Client: The target is a DUF2624 family protein from Bacillaceae: MNAIMQQLINQKVNSLTPQDLLDLASQHQIQLNQQQAEKVVSIIKSEKIDVANQDQIHHVLNRLQNEIDEHVSNVINQLLQQFSHYLS

The starting nanobody, numbered sequentially, is: QVQLQESGGGLVQPGGSLRLSCAASGSISSLLFIGWYRQPPGKQREWVATIFLGVFEFYADSVKGRFAISRDNAKNTVYLQMNDLKPEDTAVYYCNAERGGEESWGQGTQVTVSS

Predicted complex (target, then binder):
Amino acid sequence: MNAIMQQLINQKVNSLTPQDLLDLASQHQIQLNQQQAEKVVSIIKSEKIDVANQDQIHHVLNRLQNEIDEHVSNVINQLLQQFSHYLS
Amino acid sequence: QVQLQESGGGLVQPGGSLRLSCAASGSISSLLFIGWYRQPPGKQREWVATIFLGVFEFYADSVKGRFAISRDNAKNTVYLQMNDLKPEDTAVYYCNAERGGEESWGQGTQVTVSS
């Protein structure tokens, strides 16, 4: 992934709205409700995520599992696997 | 590996419009990025517009408000609607897709904006 795409990913991740997550989940045929989306956004907003930072990503997935539920954490991890070659 | 084929380029006057098409050999809904780059005469290839995760649209500042990227998943096709074209938009336009770290590029289509 080139530097432009990584910058765009980070910008979008850190500016996600609950509606953005619902649209993304619908596009990928993933079950996600409004409350789950709102909680995910709250966690993401507090972390200032860099998708290349593997330690931060593991921390965020753990927060999603513990503070929301394992389903949400698994869903987010599956989406992140599409970026696995960019996360080191 | 997805194969990409651009079409819709041509000669147009300033202020005019063109719509570029990029037909893909496989499903575009699974692509991480699909979008457009351009190479102006004598310059390096530059980014124009991208759809991220099939949902999120991004644009270079130079085309924001004038260009619109869109997709038709049933036809496995991505479009670039170019409005209010300027001479500086003259370039070969390339479709680009990325899946799992592998990039695919089309062969390009020439857009010439000239009076």

Consultant: Every structure and binding effect here is computed, not measured.

Client: Would S to T at position 29, F to Y at 33 and G to Q at 101 be a gain or a loss for binding?

Consultant: A predicted gain, making this the baseline. In CDR1, Y33 keeps the contact with target M5, gives up M1 and I9, and hydrogen-bonds to target N2, which phenylalanine's ring cannot do. T29 and Q101 only graze the target, so the added hydroxyl is a plausible, though unisolated, cause.

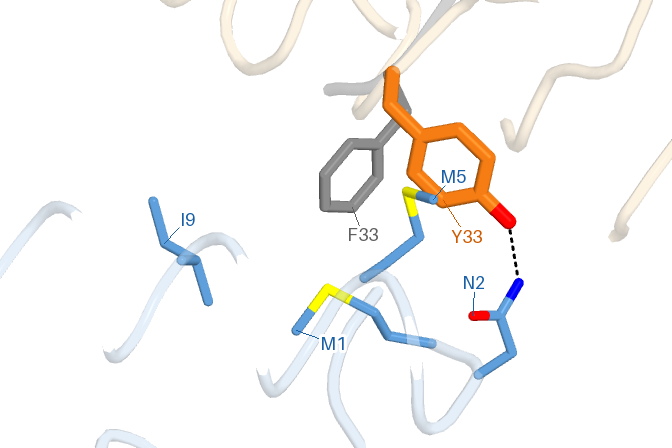
F to Y at position 33 near target M1, N2, M5 and I9, with the old side chain gray, the new orange and the target blue. The close-ups each come from a single predicted structure, whose polar contacts are dashed; only those that persist from model to model count as bonds in the text.

Client: Comment on whether Y to I at position 33, F to D at 56 and E to Q at 98 favour binding.

Consultant: They strongly disfavour predicted binding, and no reliable pose emerges. Previously, Y33 bonded to target N2, E98 bonded to the target's M1 backbone, and F56 lay against target K12, D20 and L24. Aspartate beside D20 might be repelled, but any of the three could be responsible.

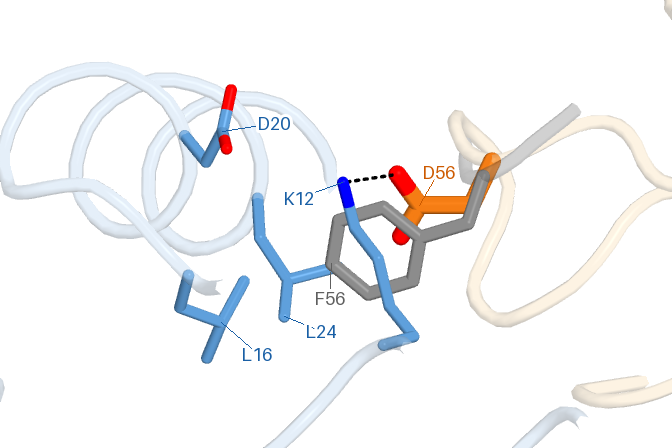
F to D at position 56, with target K12, L16, D20 and L24.

Client: Is binding lost with Q to R at position 101 and E to D at 103?

Consultant: Yes, predicted binding declines. In CDR3, R101 turns a glancing contact into a hydrogen bond with the target's S88 backbone. However, D103 loses glutamate's bond to target N2, perhaps because it is one carbon shorter. Binder L32 also leaves target F83, and binder W47 leaves I4.

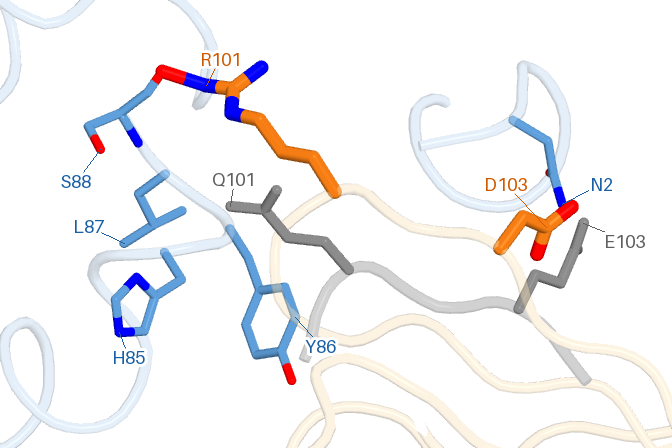
Q to R at position 101 and E to D at 103, with target N2 and H85 through S88.

Client: Would Y to F at position 33 and Q to G at 101 be a gain or a loss?

Consultant: A predicted loss. F33 regains target I9 and G101 makes a backbone hydrogen bond to target Y86, but target N2 loses its bonds to both Y33 and E103. This suggests that those reversals undo the useful part of the first trial.

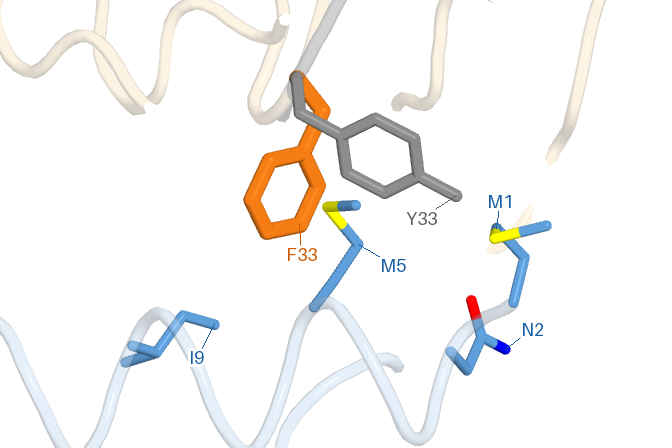
Y to F at position 33, with target M1, N2, M5 and I9.

Client: How about T to V at position 50 and V to N at 55?

Consultant: They disfavour binding in the prediction. In CDR2, V50 meets target M5 just as threonine did. Polar N55 keeps target Q27 but loses L24, as does binder L53. Leaving that leucine less covered may be the cost.

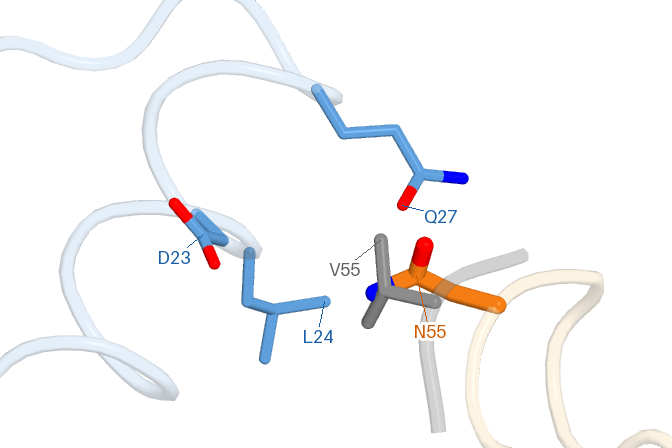
V to N at position 55, with target D23, L24 and Q27.

Client: Is binding lost with F to L at position 52 and L to F at 53?

Consultant: No, it's predicted to improve, and this becomes the baseline. Position 52 shifts from target M1, M5 and I9 to I9 and K12, while 53 shifts from target L24 to I9 and F83. The ring may fit this hydrophobic patch better from position 53, where it meets another aromatic.

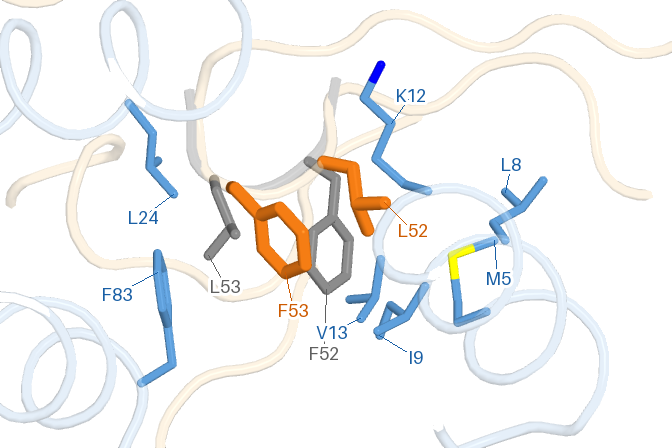
F to L at position 52 and L to F at 53, with target residues including I9, K12, L24 and F83.

Client: Would V to H at position 55 and E to P at 57 be a gain or a loss?

Consultant: A computed gain, so both carry forward. H55 trades target L24 and Q27 for D23, a reasonable neighbour for a polar ring. Binder F53 adds target K12 and a backbone hydrogen bond to Q27, although other contacts go, including binder L32 with target Y86. Position 57 has no steady contact either way; proline might help by stiffening the loop.

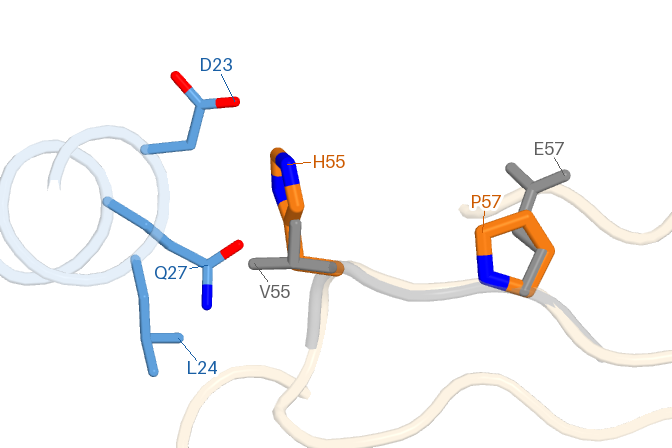
V to H at position 55 and E to P at 57, with target D23, L24 and Q27.

Client: Comment on L to M at position 31, G to K at 54 and Q to Y at 101.

Consultant: They strongly disfavour modelled binding. Y101 exchanges target L87 for H85 and S88, while positions 31 and 54 remain peripheral. Binder F53 loses target K12 and Q27, and H55 loses D23. Replacing flexible glycine may distort CDR2, though that mutation isn't isolated.

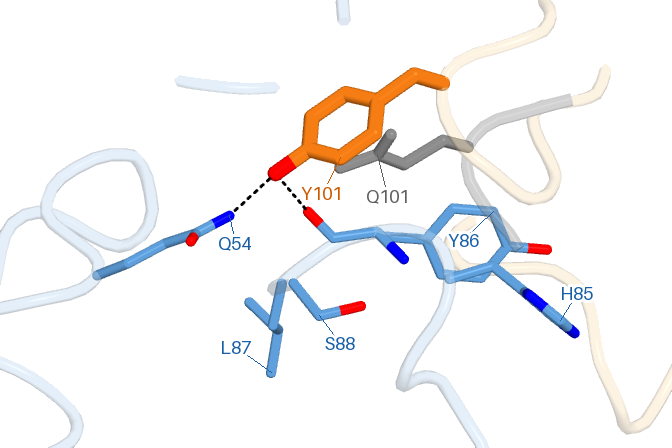
Q to Y at position 101, with target Q54 and H85 through S88.

Client: Is binding lost with Y to F at position 33 and H to V at 55?

Consultant: Yes, predicted binding falls sharply. F33 adds target M1 and I9 to M5, and V55 swaps target D23 for L24 and Q27. Meanwhile, binder L32 loses M1 and I9, and F53 loses K12. More hydrophobic contact at the mutated sites seems to come at their neighbours' expense.

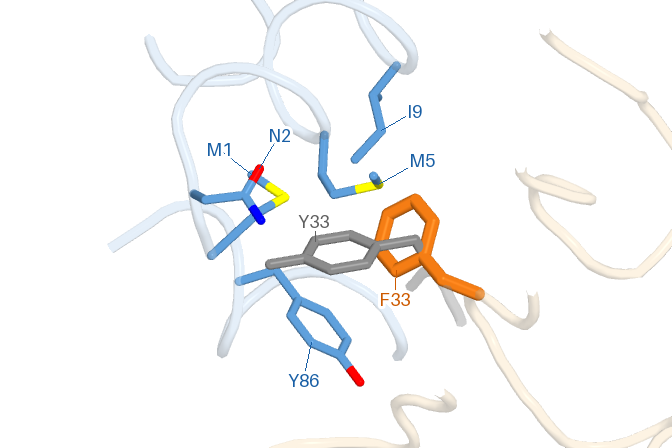
Y to F at position 33, with target M1, N2, M5, I9 and Y86.

Client: Would L to A at position 32 and N to Q at 96 be a gain or a loss?

Consultant: An expected loss. Leucine spanned target M1, I9 and F83; alanine meets F83 and Y86, and is probably too small to fill that space. Q96 loses a faint contact with target N2, and binder E103's bond to N2 disappears too.

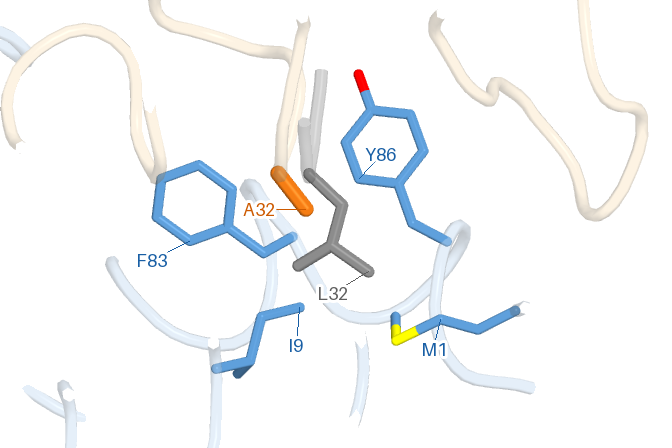
L to A at position 32, with target M1, I9, F83 and Y86.

Client: Do H to N at position 55 and F to D at 56 favour or disfavour binding?

Consultant: They heavily disfavour it in the model. D56 forms a salt bridge with target K12, where phenylalanine lay against K12 and D20. But N55 loses target D23, and binder F53 loses I9 and its Q27 bond. An exposed charge pair apparently cannot make up for that.

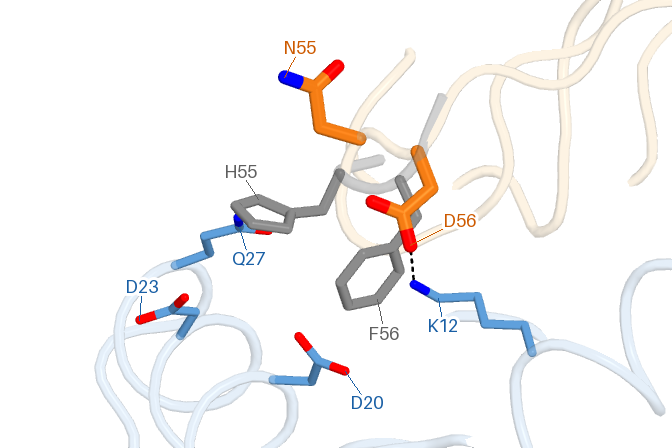
H to N at position 55 and F to D at 56, with target K12, D20, D23 and Q27.

Client: Is binding lost with L to I at position 31 and F to L at 56?

Consultant: Yes, the predicted decline is large, with no dependable pose. L31 only brushed target F83, whereas F56 rested against K12 and D20, so I suspect the missing ring. Leucine is hydrophobic but offers no flat face to a lysine's chain.

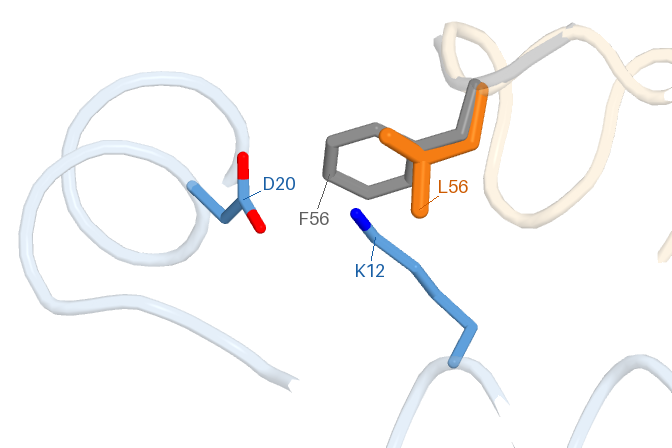
F to L at position 56, laid onto the earlier design's pose, with target K12 and D20.

Client: Would T to I at position 50 and F to M at 56 be a gain or a loss?

Consultant: A large predicted loss, and the placement is again uncertain. Isoleucine might crowd target M5, which threonine touched, or flexible methionine might be a poor substitute for the ring beside target K12.

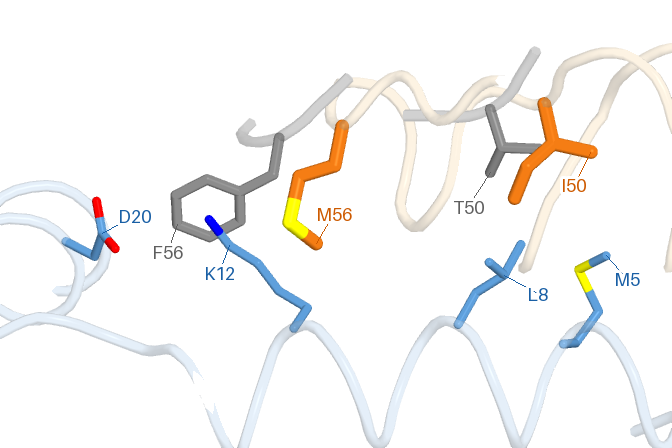
T to I at position 50 and F to M at 56, with target M5, L8, K12 and D20.

Client: Comment on S to M at position 30, F to N at 56 and R to M at 99.

Consultant: They greatly disfavour computed binding. N56 hydrogen-bonds to target K12 but leaves D20. Both methionines lose the contact their predecessors had with target Y86, and CDR2 loses target D23 and its Q27 bond. The damage looks spread across the interface.

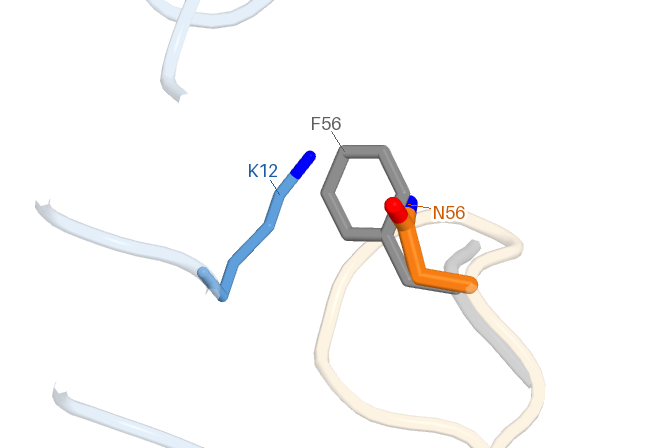
F to N at position 56, with the old binder laid onto the new pose, beside target K12.

Client: Is binding lost with L to V at position 31, L to W at 52 and F to V at 53?

Consultant: Yes, predicted binding drops steeply, leaving no trustworthy pose. L31 was marginal, but L52 met target L8 and I9, and F53 spanned I9, K12, L24 and F83. Tryptophan may overfill the first site and valine underfill the second.

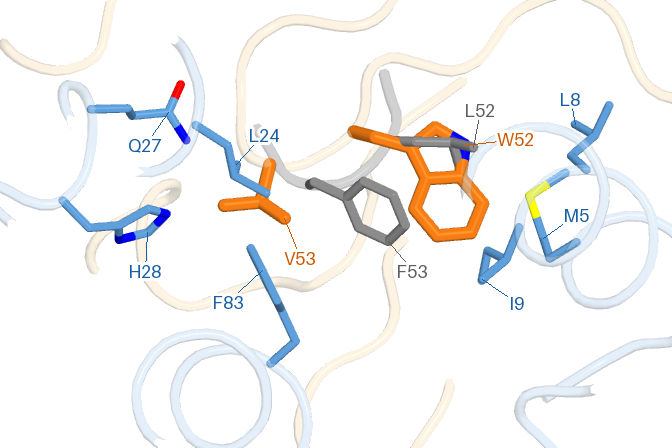
L to W at position 52 and F to V at 53, laid onto the earlier design's pose, with target residues including L8, I9, L24 and F83.

Client: Would Y to L at position 33 and Q to F at 101 be a gain or a loss?

Consultant: A large modelled loss. L33 gives up target M5 and only skims I9, while F101 moves from target L87 to H85. Binder L32 loses M1 and I9, and L52 loses L8, suggesting that tyrosine helps seat its neighbours.

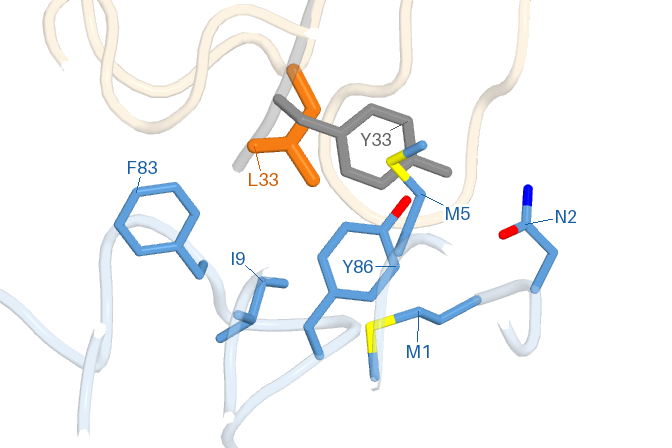
Y to L at position 33, with target residues including M1, M5 and I9.

Client: Do S to W at position 30, L to W at 31 and F to K at 56 favour binding?

Consultant: They strongly disfavour it in the prediction, and no clear pose is found. Two tryptophans may crowd the edge where S30 met target Y86 and L31 grazed F83, while K56 could repel target K12.

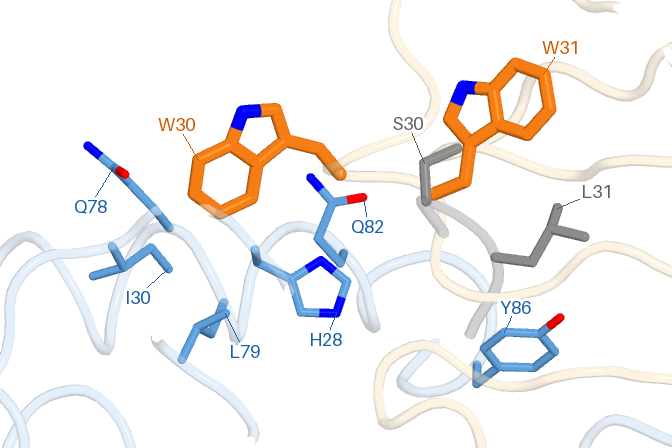
S to W at position 30 and L to W at 31, with target residues including H28, Q82 and Y86.

Client: Which design is best overall?

Consultant: The baseline from trial 7, with T29, Y33, L52, F53, H55, P57 and Q101. It is predicted to bind far better than the start, with moderate confidence in its interface: QVQLQESGGGLVQPGGSLRLSCAASGSITSLLYIGWYRQPPGKQREWVATILFGHFPFYADSVKGRFAISRDNAKNTVYLQMNDLKPEDTAVYYCNAERGQEESWGQGTQVTVSS

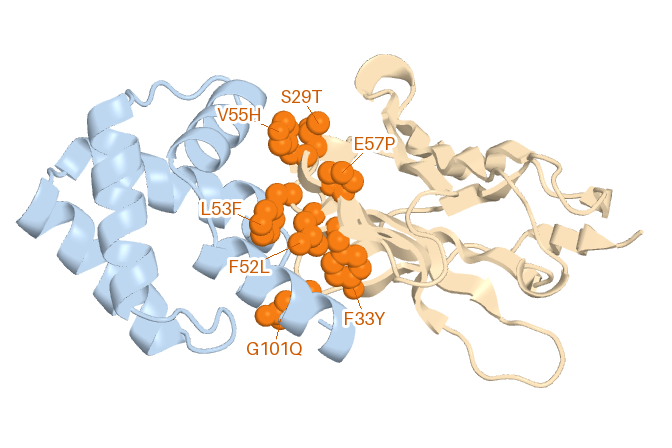
The final complex, with the target pale blue, the binder pale orange and side chains that differ from the start as orange spheres.

Client: What does this target want from a binder?

Consultant: The predictions favour hydrophobic cover of the target's helical face around I4, M5, L8, I9 and F83, supplied by binder L32, Y33, W47, L52, F53 and F58. They favour leucine at 52 paired with phenylalanine at 53, a ring at 56 against target K12, and histidine at 55 beside target D23, together with P57. At the edge, binder Y37 and E103 hydrogen-bond to target N2.

Avoid shrinking L32, F53 or E103, or trading packing for a lone polar bond. Every variant replacing Y33 or F56 fares worse in the predictions, though mutations always come in groups, so each position's role remains an inference.